User: An arginine on a target helix sits between an aspartate, an arginine and isoleucines from my nanobody. The target is a bacterial NADPH-dependent FMN reductase-like domain-containing protein.

Target: MNTLILNGSQSSGGSALDSWVGRYGASLERSGADVVEIVRLRDLGIKTCTGCWSCWWATPGLCALHDGMAGLYPKVVAADLVVWAVPLVLGAQNALTKKAQDRMIPLLHPYIELVSGESHHRRRYARYPDLALVVEPGLEDGERDVATVRRLFERFALNCRSRLSFFATTSMDPKEAADETRSA

Starting nanobody: QVQLQESGGGLVQPGGSLRLSCAASGRDFRIDAMSWFRQAPGKEREFVATATPSGRRTFYADSVQGRFTVSRDNAKNTVYLQMNSLKPEDTAVYYCAIGIWSGRYRIYDYWGQGTQVTVSS

Backbone model:
Amino acid sequence: MNTLILNGSQSSGGSALDSWVGRYGASLERSGADVVEIVRLRDLGIKTCTGCWSCWWATPGLCALHDGMAGLYPKVVAADLVVWAVPLVLGAQNALTKKAQDRMIPLLHPYIELVSGESHHRRRYARYPDLALVVEPGLEDGERDVATVRRLFERFALNCRSRLSFFATTSMDPKEAADETRSA
Amino acid sequence: QVQLQESGGGLVQPGGSLRLSCAASGRDFRIDAMSWFRQAPGKEREFVATATPSGRRTFYADSVQGRFTVSRDNAKNTVYLQMNSLKPEDTAVYYCAIGIWSGRYRIYDYWGQGTQVTVSS
Repeated sequence: MNTLILNGSQSSGGSALDSWVGRYGASLERSGADVVEIVRLRDLGIKTCTGCWSCWWATPGLCALHDGMAGLYPKVVAADLVVWAVPLVLGAQNALTKKAQDRMIPLLHPYIELVSGESHHRRRYARYPDLALVVEPGLEDGERDVATVRRLFERFALNCRSRLSFFATTSMDPKEAADETRSA
Repeated sequence: QVQLQESGGGLVQPGGSLRLSCAASGRDFRIDAMSWFRQAPGKEREFVATATPSGRRTFYADSVQGRFTVSRDNAKNTVYLQMNSLKPEDTAVYYCAIGIWSGRYRIYDYWGQGTQVTVSS
């Protein structure tokens, strides 16, 4: 099983989310998971989506922006599970994960519709990776904030013709979270 | 639209047993915890038991530990509560609830209508 973990922490060096994600990934690997890869989104230099629509109309499935996302797309397509590790800021997902998410929508959603409507016999994405969400709430974030972000990610998964197969908060022990991930 | 339907309630003598069921429909709840609550007349609703999304881990209120067993069947989208050694203080309306159970977070977005359990001689 190929698991790709997208670490959305903006903090350099030793954040609590970095530590949680590291222990979570290690626990998945020890259980006999085939491959676990952790990508720190802060390292990719992700540019904000401009809304240019080139990925839908001009170059379907390919973004016009040049940054570290280009290296990420093949990993997403190859994965069986993509785990989004999302810090909350004032009750909402942080800007870094939102940027990455916006940069994923053309690849996952419209690319599927365009490819499925074509008569090409090239390799199609016959399936998409399942999605998982791990939320790191801030000290003042409440239950409603957590539930809202989860519902938004459920909608994101549907738009990608996938499913949200796992959800946790970082208040859950990483080993416990890994055990529940395998049961999905 | 989501619907939760409890069943299996009734009248039972002290020391007896009942098995409650809650069938969920309208969406897939595989990533949600499934829980039981109860409310006795004149009292606040209280937690009884929960099964994690996989069903592999279960948690109970102290008052029912060792007497009640929660389980779930994800293929049927259904949660069960086996109630043994029933006492008069277990008399309540029992509700199933579905939502988030993760670390300190307990968030229940969906509730059933309830089923009455009465324990009396």

How do they meet?

Model: Every structure here, and every gain, loss or tie, is a computational estimate rather than a measurement. Numbering is sequential along each chain, not by an antibody scheme. That arginine is target Arg150, which forms a salt bridge with binder Asp32 in CDR1. CDR2 meets the target helix bearing Glu176 and Glu180, while CDR3 lies between the Arg150 helix and the strand ending at Thr169. Each variant is compared with the reference, the best design so far.

User: What does Arg106 to Glu do in CDR3?

Model: It underperforms in silico. Either side chain only grazes target Glu143, but like charges may repel, and binder Ser102 loses hydrogen bonds to target Thr169 and Ser171.

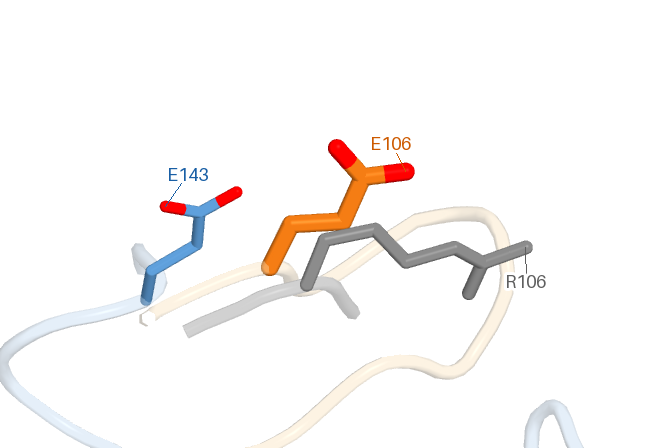
Arg106 to Glu beside target Glu143, with the old side chain gray, the new one orange and target residues blue. Throughout, dashed lines are the polar contacts of just the one model drawn; only those that persist from model to model count as bonds in the text.

User: And Ile31 to Trp in CDR1, with Ser102 to His and Arg104 to Ser in CDR3?

Model: The modelled interaction gets much weaker, with no reliable placement. In the reference, binder Ile31 rests against target Arg150, Leu164 and Ser165, while binder Ser102 and Arg104 hydrogen-bond to target Ser171. The larger rings may not fit, but no edit is isolated.

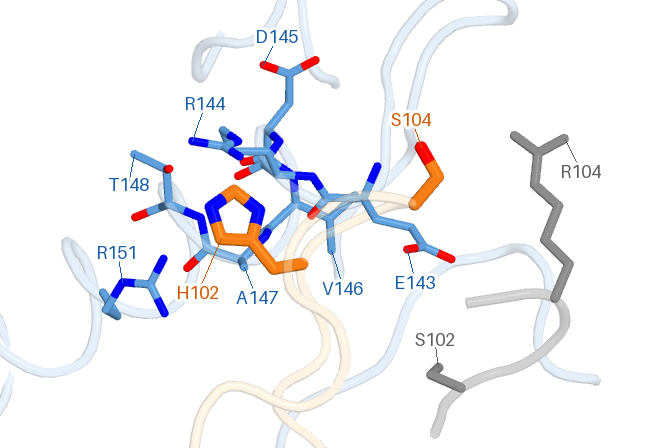
Ser102 to His and Arg104 to Ser, overlaid on the reference pose with target Glu143, Ala147 and Arg151.

User: What about Ile31 to Asp, Arg57 to His in CDR2 and Trp101 to Leu in CDR3?

Model: This is a far poorer predicted binder, and its position is uncertain. It puts charge into binder Ile31's packing site and removes the arginine paired with target Glu176. Binder Trp101 only skimmed target Met172. Any of these edits could contribute.

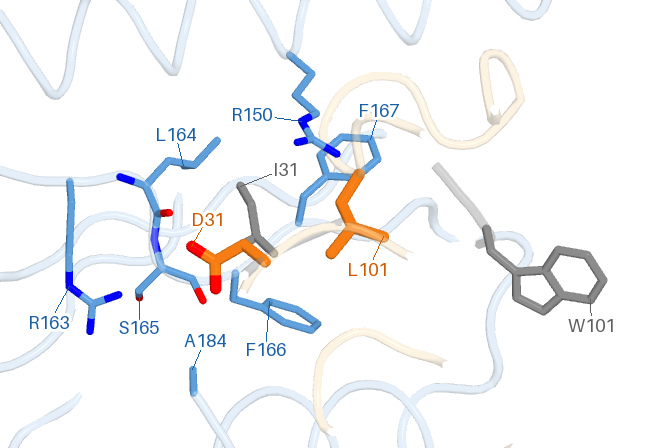
Ile31 to Asp and Trp101 to Leu, overlaid on the reference pose with target Arg150, Leu164 and Phe167.

User: Arg27 to Leu in CDR1, Arg56 to Met in CDR2 and Ser102 to Gly?

Model: Together they are predicted to impair binding severely, leaving no dependable pose. The replaced side chains supplied a salt bridge to target Glu154 and hydrogen bonds to target Ser183 and Thr169, respectively. Their replacements cannot make those bonds.

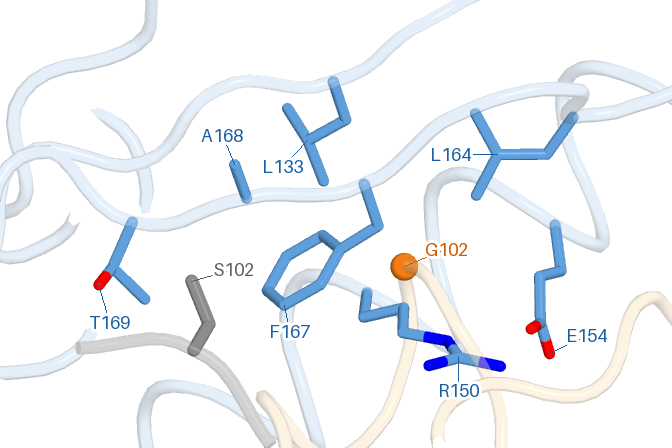
Ser102 to Gly, overlaid on the reference pose with target Phe167, Ala168 and Thr169.

User: Ser102 to Lys alone?

Model: It is predicted to weaken binding. The nanobody docks differently, and the lysine merely brushes target Ser171, whereas serine nestled against target Ala168 and bonded to Thr169 and Ser171. A long, charged side chain probably lacks room there.

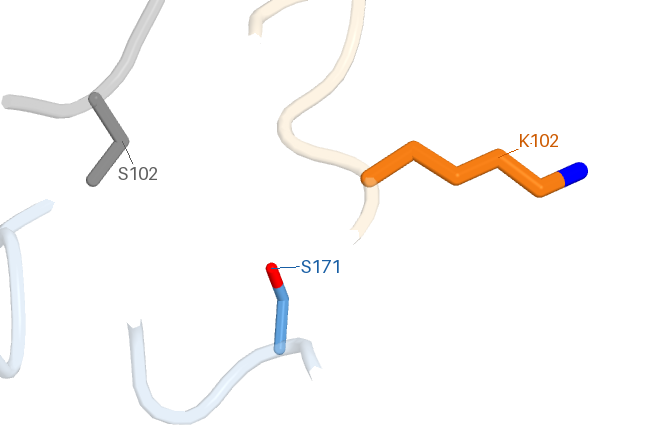
Ser102 to Lys near target Ser171, with the old binder overlaid on the new pose.

User: Ile107 to His in CDR3?

Model: This variant outperforms the reference in silico and replaces it. Isoleucine lay against target Glu143, Val146 and Ala147, while histidine lies against Arg144 and Ala147. Binder Ile31 gains a backbone hydrogen bond to target Arg150 and packing with Glu154, and binder Arg106 gains a backbone bond to target Glu143. A polar ring may suit this charged helix and let the loops settle closer.

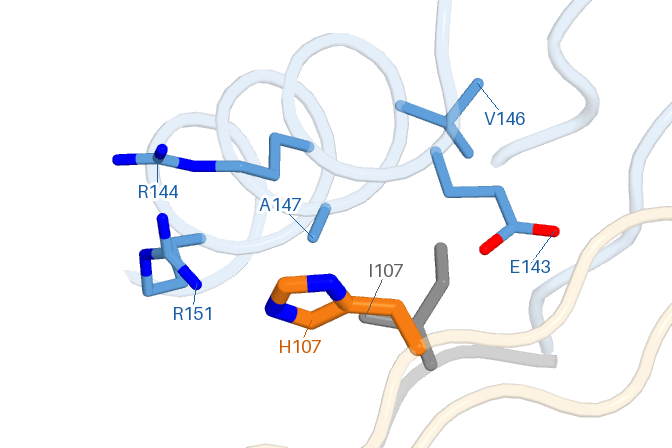
Ile107 to His among target Glu143, Arg144, Val146 and Ala147.

User: What does Arg106 to Glu do on this reference?

Model: The modelled interaction gets weaker. The backbone bond to target Glu143 survives, so the contacts don't explain the loss. Repulsion between acids would fit both variants with this edit.

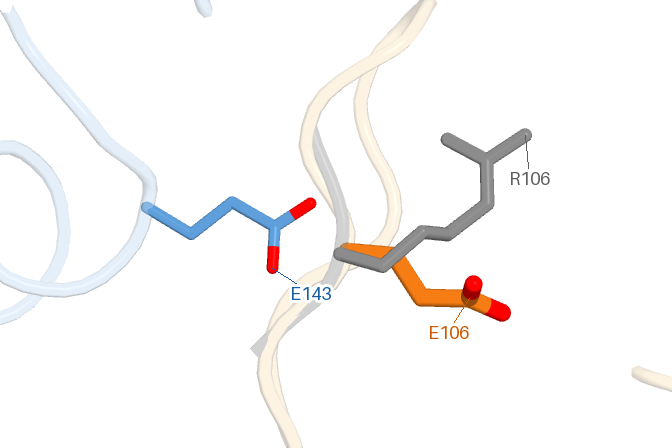
Arg106 to Glu next to target Glu143.

User: Arg57 to Lys?

Model: Predicted binding is about the same, so the reference stays. Both positive side chains lie against target Glu176, and arginine no longer makes its salt bridge in this reference, so there is apparently little to lose.

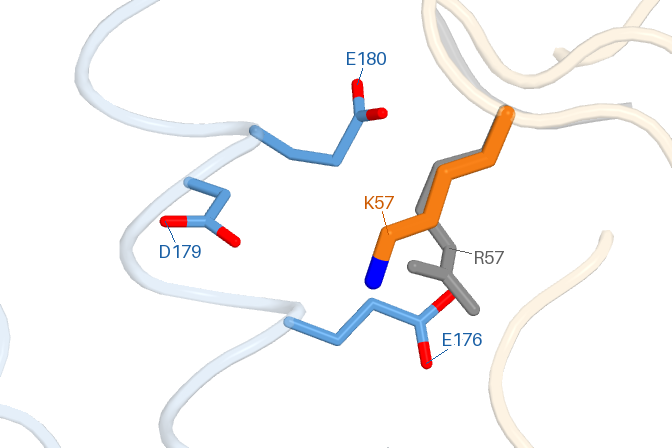
Arg57 to Lys near target Glu176, Asp179 and Glu180.

User: Ser54 to Thr in CDR2?

Model: It performs about equally in silico and is not kept. The hydroxyl still bonds to target Glu180. The backbone bond to that glutamate disappears and packing with target Ser183 appears, perhaps an even trade.

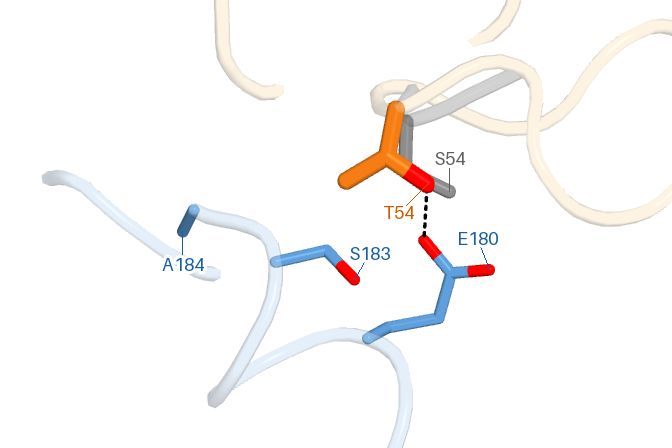
Ser54 to Thr near target Glu180 and Ser183.

User: Pro53 to Leu in CDR2, with Ser102 to Gly and His107 to Arg?

Model: They are predicted to weaken binding greatly, and no trustworthy pose emerges. Binder Pro53 hardly reached target Glu180 but may shape its loop. Glycine could loosen CDR3 beside target Thr169, and arginine could repel target Arg144. These possibilities cannot be separated.

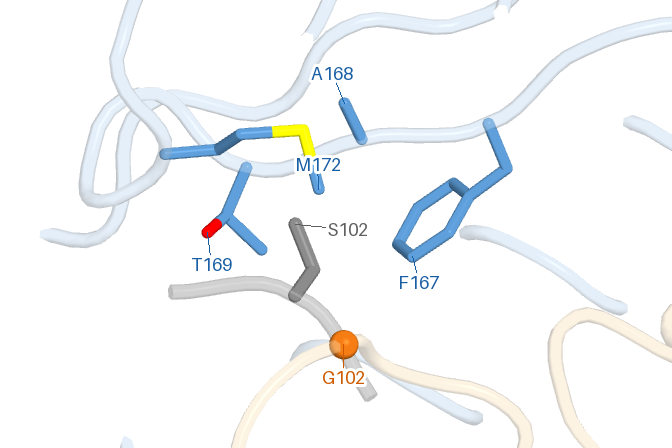
Ser102 to Gly, overlaid on the reference pose with target Ala168, Thr169 and Met172.

User: Thr52 to Val in CDR2, with Gly103 to Tyr and Tyr105 to Phe in CDR3?

Model: The variant underperforms by a wide margin in silico. Valine lacks the hydroxyl that bonded to target Glu180. Phenylalanine keeps the packing with target Pro137, Gly142, Glu143 and Val146 but loses Thr169 and Ser171. The new tyrosine, like glycine, only grazes target Ser171. Binder Ile31 also loses its bond to target Arg150, so the disturbance spreads, with no single edit clearly responsible.

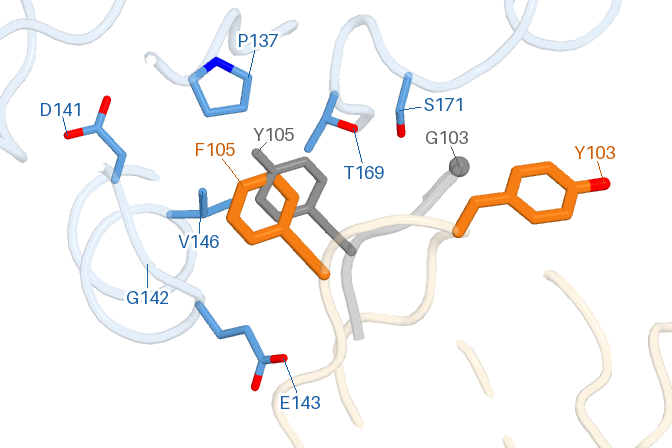
Gly103 to Tyr and Tyr105 to Phe near target Pro137, Val146, Thr169 and Ser171.

User: Arg30 to Gly in CDR1, with Arg57 to His and Ser102 to Ala?

Model: This is a better predicted binder, and all these edits enter the reference. Glycine makes no steady contact, but removes a positive charge beside target Arg163. Histidine lies against target Glu180 as well as Glu176. Alanine gives up serine's side-chain hydrogen bonds, yet keeps the backbone bonds to target Thr169 and Ser171 and packs with Thr169 and Met172. Less repulsion and closer packing are plausible reasons, though the credit cannot be divided.

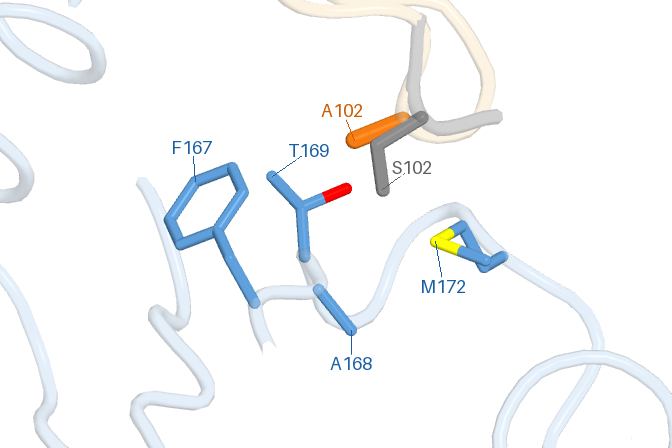
Ser102 to Ala near target Ala168, Thr169 and Met172.

User: Ile31 to Asn, Asp32 to Glu and Arg56 to Tyr?

Model: The modelled interaction becomes far weaker, without a credible pose. Binder Ile31 now packs with target Arg150, Glu154 and Leu164 through Phe166, which may suit polar asparagine poorly. The longer glutamate could misalign the salt bridge to target Arg150. Binder Arg56 only skimmed target Asp179, Arg182 and Ser183. The cause remains unresolved.

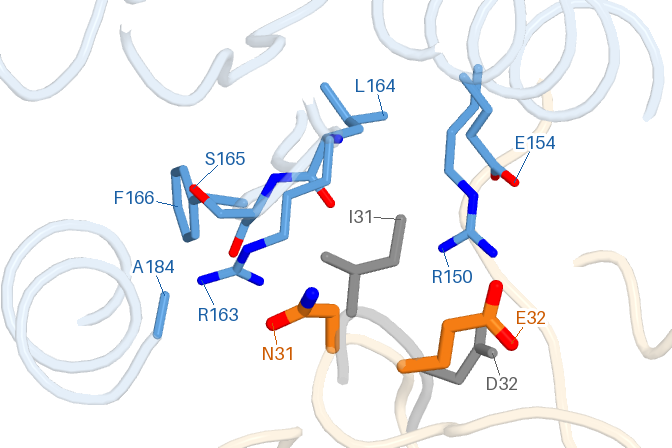
Ile31 to Asn and Asp32 to Glu, overlaid on the reference pose with target Arg150, Glu154 and Leu164.

User: Gly103 to Lys?

Model: It is predicted to impair binding sharply. Glycine lightly touched target Thr169, Ser171 and Met172, and lysine just brushes Ser171. Neighbouring binder Ala102 loses its backbone bonds to target Thr169 and Ser171. The loop probably needs glycine's small size or unusual backbone angles, which would also fit the tyrosine variant.

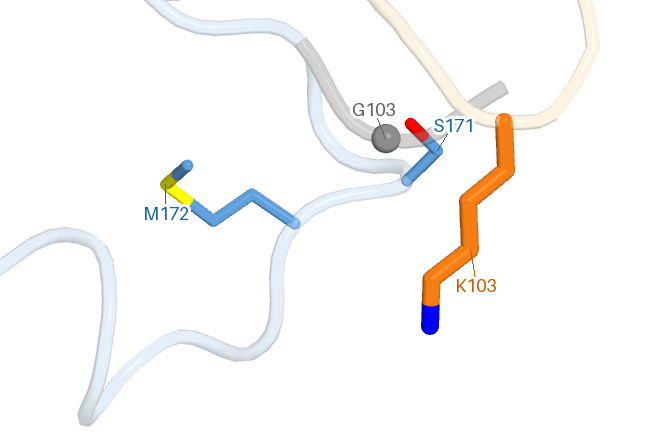
Gly103 to Lys near target Ser171 and Met172.

User: Ser54 to Asn, Ala102 to Leu and Arg106 to Asp?

Model: This variant falls far behind in silico and cannot be placed reliably. It removes a hydroxyl bonded to target Glu180, adds bulk beside target Thr169 and brings an acid toward target Glu143. The latter edits echo the lysine and glutamate variants, though neither is isolated here.

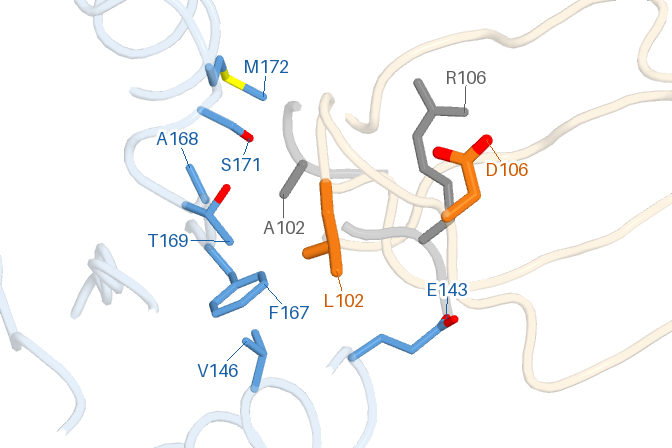
Ala102 to Leu and Arg106 to Asp with target Glu143, Thr169 and Met172.

User: Gly99 to Arg in CDR3?

Model: It is a much poorer predicted binder, with no convincing pose. Glycine only just reached target Arg150. An arginine there may repel that residue, crowd it or bend the loop.

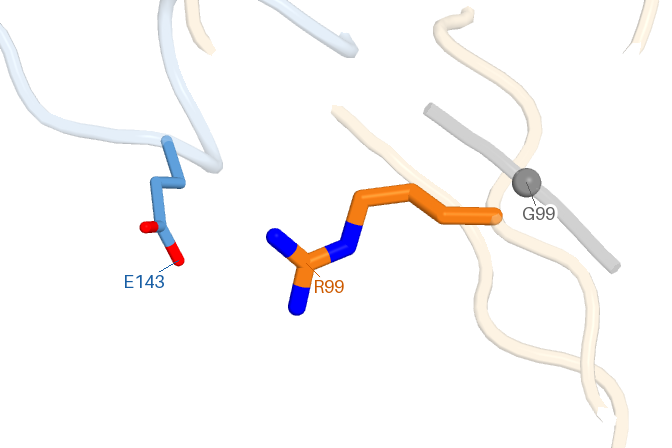
Gly99 to Arg, overlaid on the reference pose with target Glu143.

User: Which design comes out best, and what does this target want?

Model: The best carries Arg30 to Gly, Arg57 to His, Ser102 to Ala and Ile107 to His. It is a far better predicted binder than the start, with moderate confidence in the modelled interface.

Final nanobody: QVQLQESGGGLVQPGGSLRLSCAASGRDFGIDAMSWFRQAPGKEREFVATATPSGRHTFYADSVQGRFTVSRDNAKNTVYLQMNSLKPEDTAVYYCAIGIWAGRYRHYDYWGQGTQVTVSS

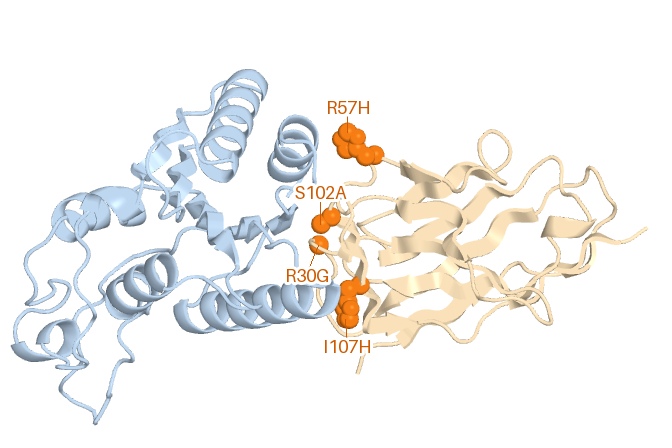
The whole final complex, with the target pale blue, the binder pale orange and side chains that differ from the start as orange spheres.

The predictions favor a CDR3 whose backbone hydrogen-bonds to target Thr169 and Ser171, with a small alanine or serine at binder position 102 and glycines at 99 and 103. They also favor binder His107 against target Ala147, and arginine over an acid at binder position 106.

Other supports are inferred from contacts and combined edits. Binder Ile31, Ile100 and Tyr105 provide hydrophobic and aromatic packing. Binder Asp32, Asp109 and Arg27 pair with target Arg150, Arg151 and Glu154, respectively. Hydroxyls at binder positions 52 and 54 serve target Glu180, and binder position 57 accepts arginine, lysine or histidine beside target Glu176.

The predictions argue against long side chains at binder positions 99, 102 and 103, an acid near target Glu143 and, less certainly, a positive charge facing target Arg163.